A loop tyrosine sat in the middle of the binding site on the target, a DUF952 domain-containing protein from Bacillota. Around it lay acidic strand residues, exposed leucines and a helix that ran out into a glycine. The binder was a 78-residue minibinder that faced this surface with two helices.

Target sequence: MILHCIKKIDWEDRKNKTSWGEEELAKDGFIHCSTIELFWRVTKFFEEVEDELVILCIDEDQLDSEVVYEDTENTGKLFPHVYGLINNDAVVDVLPYLRDEEGQYIKNKEFIEFEDE

Starting binder: NEAERQALELIHQMEAARAAAEKRIEKNLERIQEQLESEDGSEEDILSDINQIFQAIERFENVLASLLQKLADVIRAQ

Backbone model:
Amino acid sequence: MILHCIKKIDWEDRKNKTSWGEEELAKDGFIHCSTIELFWRVTKFFEEVEDELVILCIDEDQLDSEVVYEDTENTGKLFPHVYGLINNDAVVDVLPYLRDEEGQYIKNKEFIEFEDE
Amino acid sequence: NEAERQALELIHQMEAARAAAEKRIEKNLERIQEQLESEDGSEEDILSDINQIFQAIERFENVLASLLQKLADVIRAQ
Repeated sequence: MILHCIKKIDWEDRKNKTSWGEEELAKDGFIHCSTIELFWRVTKFFEEVEDELVILCIDEDQLDSEVVYEDTENTGKLFPHVYGLINNDAVVDVLPYLRDEEGQYIKNKEFIEFEDE
Repeated sequence: NEAERQALELIHQMEAARAAAEKRIEKNLERIQEQLESEDGSEEDILSDINQIFQAIERFENVLASLLQKLADVIRAQ
């Protein structure tokens, strides 16, 4: 299971396509994803995003594109990067990105059994 | 028709793979240039970036070969 977080409005534009990720590929050379255990590390990038966000739950075994676990940002952790488009057949769940009253990330109940790394 | 739609989707995937490879190579080349222009640049980091470019090329070649085979199969089935 790998996770990709985007604005809800962007997901509404993509959810009925066969595949997507052209903009991410042109910008970064791959699509940034995370494991459940590493996701808390990337929530800082969403702190200033006021838009409603969703977490896409992706089954790696159903992706048509290669997934490479690598550390391109010198974080000390291996993050999954998708080298190609994400086919929507691989999106197995869509969860809300949860925030408390102060705007701080709240871990989804579906992820509670996974320890943060 | 369905064959045409499948073929156009495969071309779309190939174009996305090309854009991804181009961006990765670009970022690696920029880092190499920064290292060469810096007085405290690292030979090890330059060699690592060169290796990452080789990996990007190999990855793209494998993806393209696979997608071209699928496109050829779609054309043959018509």

All structures and binding effects described here came from calculation, and none was measured. In the starting model, binder helix 1 lay along the target from S19 to F30, while helix 2 reached target E66 and the tyrosine, Y83. Each variant was built on the running best, initially the starting binder, and compared with it.

## Variant 1: D45F

Binder D45, on helix 2, had no stable contact with the target. Its mutation to phenylalanine was predicted to be neutral and was not kept. The aromatic ring found no partner either, which probably explained why so large a change in chemistry mattered so little here.

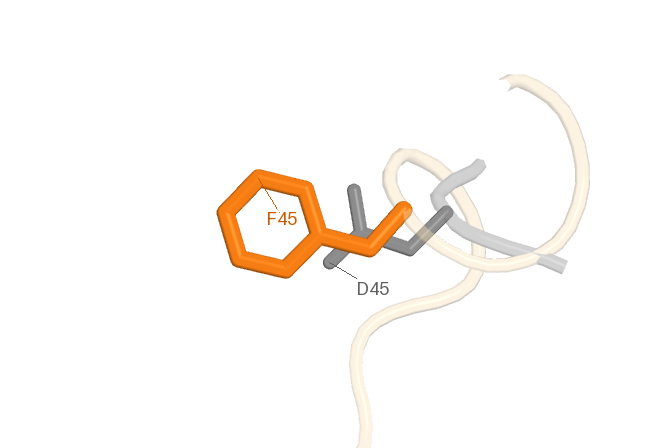
The D45F site, with the old side chain in gray and the new one in orange; target residues are blue in close-ups, but none lay near enough to appear here. Each close-up shows one of several predicted models, with close polar atoms joined by dashes; some don't hold up in repeat predictions, and the text doesn't count them.

## Variant 2: R31H

Histidine replaced binder R31, a helix 1 residue that did not consistently reach the target. The calculation showed no preference, and the running best stood. H31 also stayed clear of the target, so the interface apparently neither gained nor lost anything.

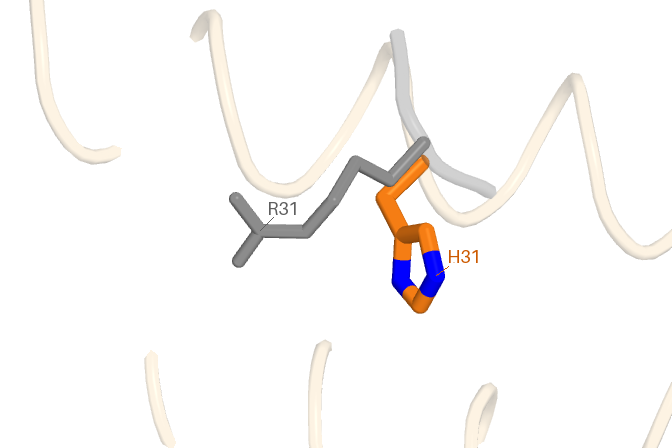
The R31H site, with no target residue close enough to be drawn.

## Variant 3: K27R

Binder K27, on helix 1, formed a salt bridge with target D28 and was changed to arginine. The predicted effect was negative. The variant could not be placed reliably on the target, leaving no contacts to interpret. Since arginine preserved the positive charge, charge alone seemed insufficient here, and the broad guanidinium group may have fitted poorly.

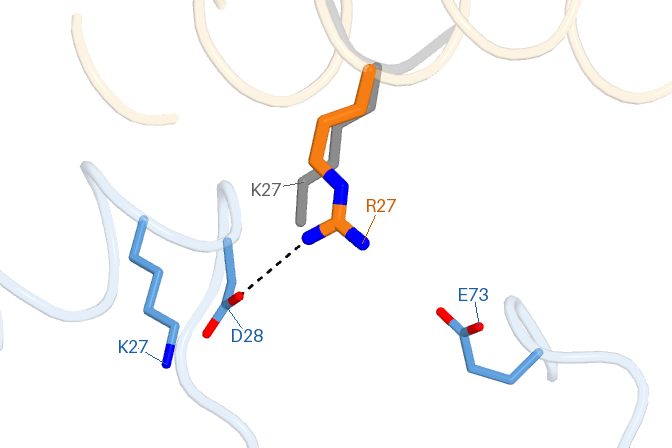
Binder mutation K27R beside the target's own K27, D28 and E73.

## Variant 4: K27N

The same binder lysine, the partner of target D28, became a short, neutral asparagine. This was disfavored by the calculation, and the lysine stayed. No dependable binding geometry emerged. Asparagine could not form the salt bridge, but it also lacked lysine's hydrocarbon stretch and generally suits helices poorly, so the lost charge was only one possible cause.

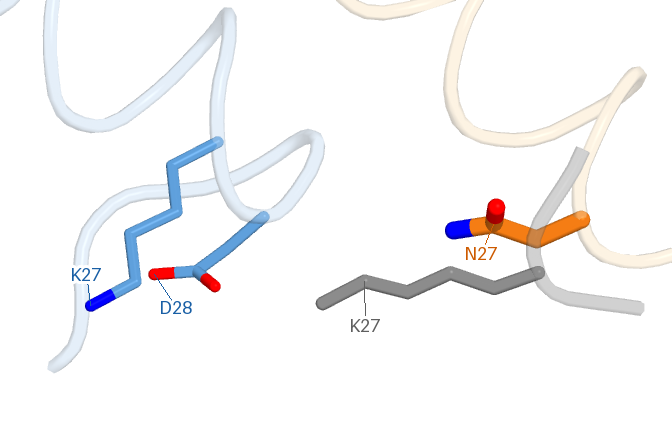
Binder mutation K27N with target K27 and D28.

## Variant 5: R59T

On helix 2, binder R59 paired with target E66 and lay against target Y83. Threonine in its place was predicted to be deleterious and was dropped. The modelled complex was uncertain, but so short a side chain would probably have reached neither the carboxylate nor the ring.

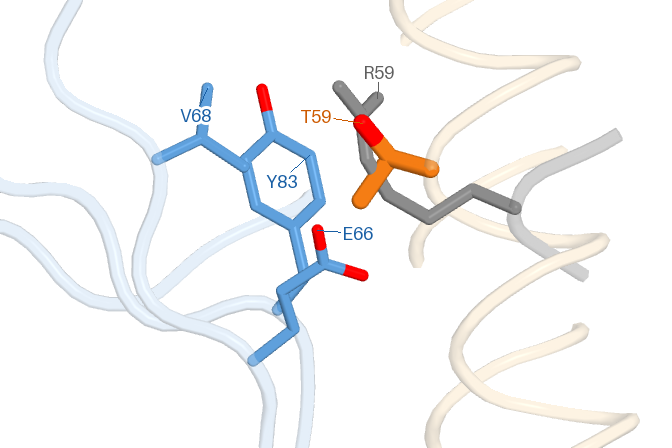
R59T with target E66, V68 and Y83.

## Variant 6: K23D and R59K

Binder K23, on helix 1, rested on target A26, K27, D28 and G29. It became aspartate, while lysine replaced binder R59, the partner of target E66 and Y83. Together the mutations had a negative predicted effect, and neither was kept.

The binder had no well-defined position on the target. An aspartate might have been repelled by target D28 and the carbonyl oxygens at the end of the target helix, but its effect could not be separated from that of R59K.

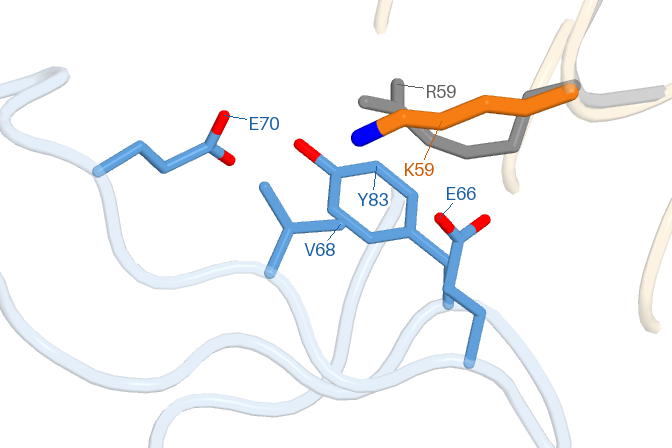
R59K, with the variant overlaid on the earlier design's pose, near target E66, V68, E70 and Y83.

## Variant 7: A16T and R59Y

Threonine replaced binder A16, which touched target L85 from helix 1, and tyrosine replaced binder R59 opposite target E66 and Y83. The calculation disfavored the pair, so the running best was unchanged. No trustworthy complex was obtained. Tyrosine offered no charge for target E66, and threonine brought a hydroxyl toward a leucine; either could have contributed.

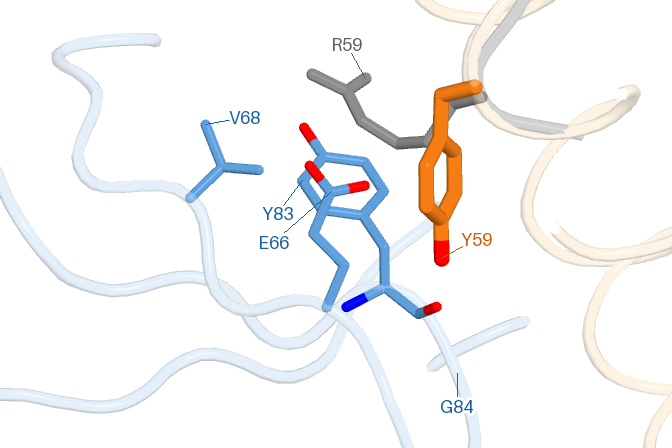
R59Y, superimposed on the earlier design's pose, with target E66, V68, Y83 and G84.

## Variant 8: V63Q

Binder V63, one turn along helix 2 from R59, made no lasting contact with the target and was mutated to glutamine. The predicted effect was strongly positive, and this variant became the running best.

Q63 formed a hydrogen bond to the backbone of target Y83, while binder R24 ceased to lean on that tyrosine. Glutamine's greater reach and amide tip probably let it satisfy a backbone group that valine could not. Because backbone groups move less freely than side chains, such a bond could also have helped fix helix 2 in place.

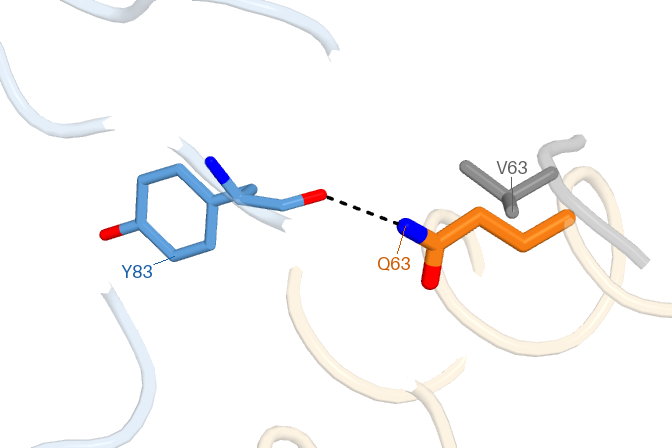
V63Q next to target Y83.

## Variant 9: A20R

Binder A20, on helix 1, sat against target L25 and G29. Arginine at this position was predicted to be highly deleterious, and alanine was retained. The variant did not settle into a reliable arrangement with the target. Glycine allows a neighboring helix to approach closely, so a space suited to a methyl group probably could not hold arginine.

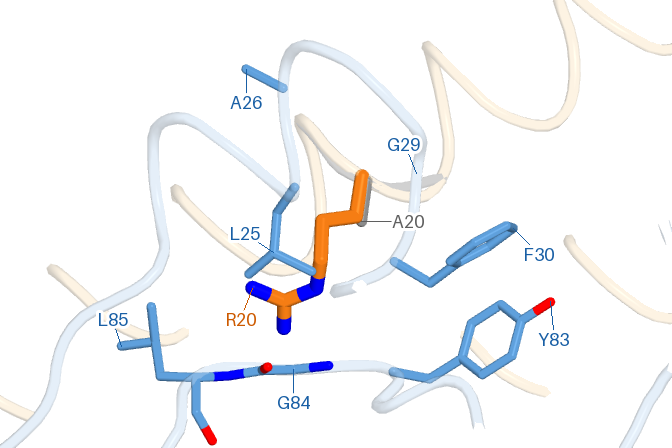
A20R, overlaid on the earlier design's pose, among target residues including L25, G29, F30, Y83 and L85.

## Variant 10: R24K and R59E

Binder R24, on helix 1, hydrogen-bonded to the backbone of target D28 and lay over target G29 and F30. It became lysine, and binder R59, which engaged target E66 and Y83, became glutamate. The combination was strongly disfavored by the calculation and was discarded.

Its placement was too uncertain to assign contacts. Repulsion between binder E59 and target E66 was a plausible cause, as was the loss of the flat, hydrogen-bonding guanidinium at position 24, but neither was isolated.

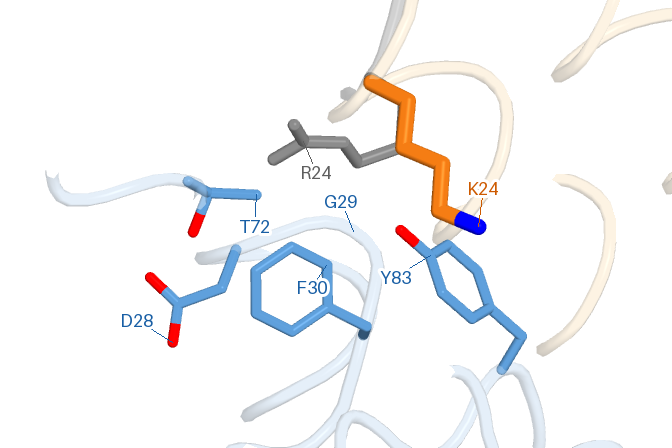
R24K, set onto the earlier design's pose, with target D28, G29, F30, T72 and Y83.

## Variant 11: A16V

Binder A16, in contact with target L85, was enlarged to valine. The mutation was predicted to be beneficial and joined V63Q in the running best.

V16 touched target L25 as well as L85, and its branched hydrocarbon probably filled the space between the leucines more fully. This apparently outweighed some nearby losses: binder E9 gave up its contact with target T18 and its hydrogen bond to target S19, and binder H12 no longer rested on target L85.

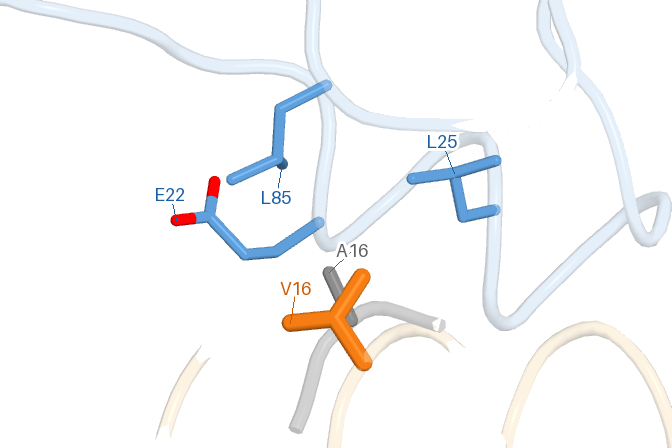
A16V with target E22, L25 and L85.

## Variant 12: M14I and S66D

Binder M14 on helix 1 became isoleucine, and binder S66 on helix 2 became aspartate. Neither original residue had a regular partner on the target. The predicted effect was negligible, and the pair was not carried forward. Both new side chains likewise stayed out of the interface, consistent with that result.

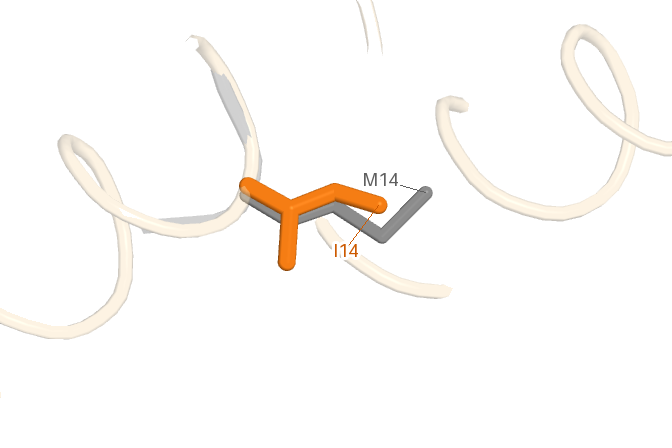
The M14I site, with no target residue within drawing range.

## Variant 13: K27I and D45F

Isoleucine replaced binder K27, which was salt-bridged to target D28, and phenylalanine replaced binder D45, which still had no stable target contact. The calculation favored this variant, and both mutations entered the running best.

I27 lay against target D28, and F45 against target N74. The interface also spread: binder R31 gained a hydrogen bond to the backbone of target T72 and a salt bridge with target E73, and binder Q52 met target T72. Engaging this loop probably more than repaid the lost salt bridge. D45F alone had been neutral in the starting binder, but the background had since changed and K27I was never tried alone, so the credit belonged to the pair.

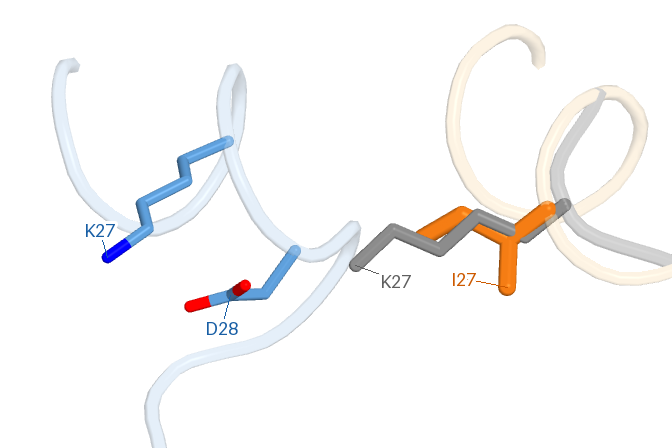
Binder mutation K27I facing target K27 and D28.

## Variant 14: R59K

Binder R59, still paired with target E66 and resting on target Y83, was changed to lysine, this time alone. A large negative effect was predicted, and arginine stayed.

K59 kept the contact with target Y83 but made no salt bridge, and binder K23 lost touch with target G29. Arginine's extra length and planar head probably allowed it to cover the ring and reach the carboxylate at once, which a lysine of the same charge did not do.

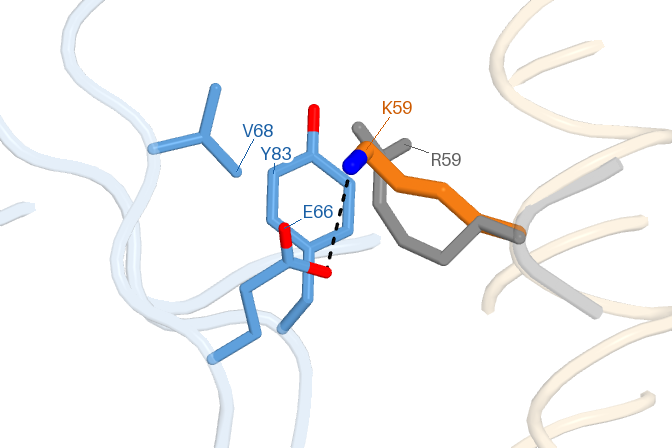
R59K with target E66, V68 and Y83.

## Variant 15: E9D and A17S

On helix 1, binder E9 by now only grazed target S19 and L85, and binder A17 had no persistent target contact. Changing them to aspartate and serine, respectively, was predicted to be neutral, and the running best stood. Neither D9 nor S17 engaged the target, suggesting that the glutamate's marginal contacts had contributed little.

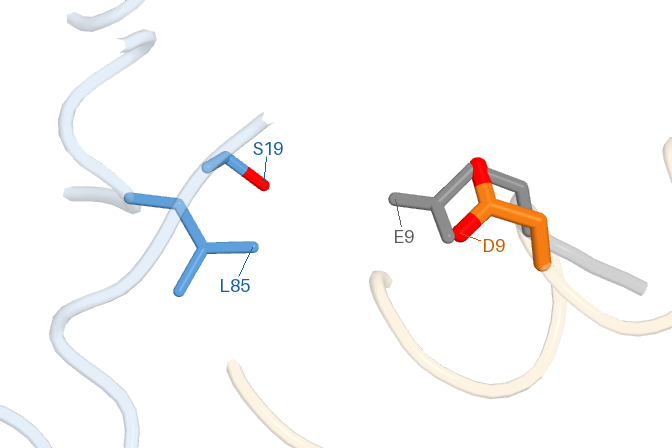
E9D with target S19 and L85.

## Variant 16: K23H

Histidine replaced binder K23, which stretched across the target from A26 to G29. The calculation strongly disfavored the mutation, and it was not kept.

H23 hydrogen-bonded to the backbone of target K27 and touched target K27 and D28, but it no longer covered A26 or G29. Binder I27 also lost its contact with target D28. The short, rigid ring probably followed the end of the target helix less well than a flexible lysine, and the new hydrogen bond did not appear to compensate.

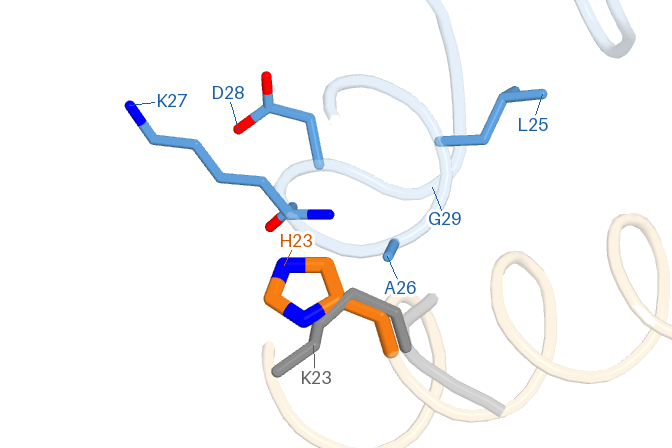
K23H with target L25, A26, K27, D28 and G29.

## Variant 17: R31K

Binder R31, which bonded to the backbone of target T72 and paired with target E73, was mutated to lysine. Essentially no change was predicted, so arginine remained. K31 reproduced both interactions. Unlike position 59, this position seemed to accept either long, positively charged side chain.

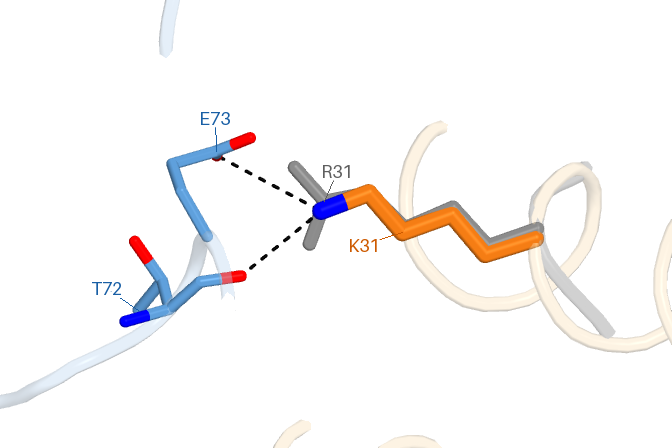
R31K with target T72 and E73.

## Variant 18: R24V and I27R

Valine replaced binder R24, which bonded to the backbone of target D28 and covered target G29 and F30. Arginine replaced binder I27, which rested on target D28. The pair was predicted to be deleterious and was set aside.

V24 touched only target G29, while R27 took over the hydrogen bond to the target D28 backbone. Binder K23 lost target A26, and binder Q52 lost target T72. Moving the arginine one helical turn thus seemed to preserve the bond at the expense of the surrounding packing, although the share of each mutation was unknown.

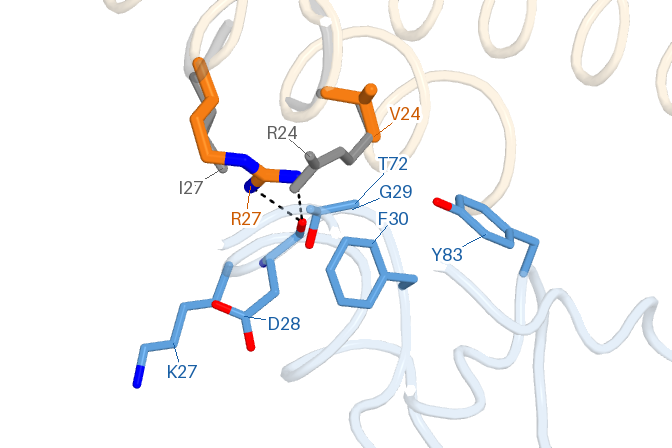
R24V and I27R with target K27, D28, G29, F30, T72 and Y83.

## The design and its interface

The overall best was variant 13, which carried A16V, K27I, D45F and V63Q. The calculation strongly favored it over the starting binder, and its interface was modelled with confidence.

Final binder: NEAERQALELIHQMEVARAAAEKRIEINLERIQEQLESEDGSEEFILSDINQIFQAIERFENQLASLLQKLADVIRAQ

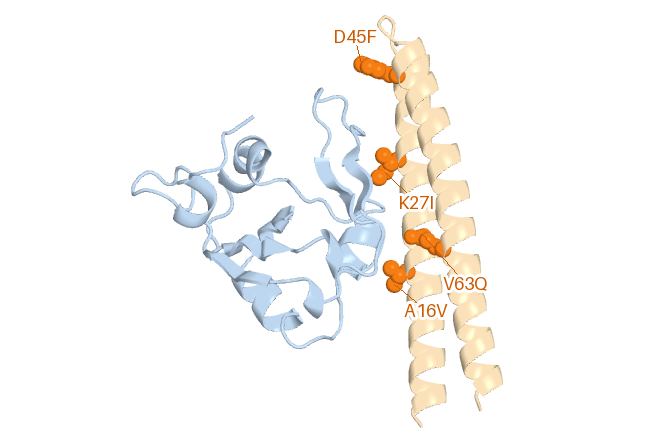
The whole final complex, with the target in pale blue, the binder in pale orange and the side chains that differ from the start as orange spheres.

Along helix 1, the predictions favored a close fit to the target helix and the loop that followed it. Binder H12 hydrogen-bonded to target E22, a modest hydrophobic residue, V16, met target L25, and a small one, A20, fitted against target L25 and G29. Long, basic side chains at binder positions 23 and 24 covered the target from A26 to F30, with R24 also bonding to the backbone.

On helix 2, they favored arginine at position 59, spanning target E66 and Y83, and glutamine at position 63, bonded to the target Y83 backbone. Hydrophobic residues at binder positions 27 and 45 were favored as a pair. With them, the interface extended to the target loop from T72 to N74, where binder Q52 made contact and either arginine or lysine served at position 31.

The predictions argued against a bulky residue such as arginine at binder position 20, histidine at 23, arginine or asparagine at 27, and replacing R59, even with lysine. Mutations outside the interface made little difference. Overall, the calculation favored side chains with the shape to pack closely and the reach to bond to the target's exposed backbone, and matching charge alone was often not enough.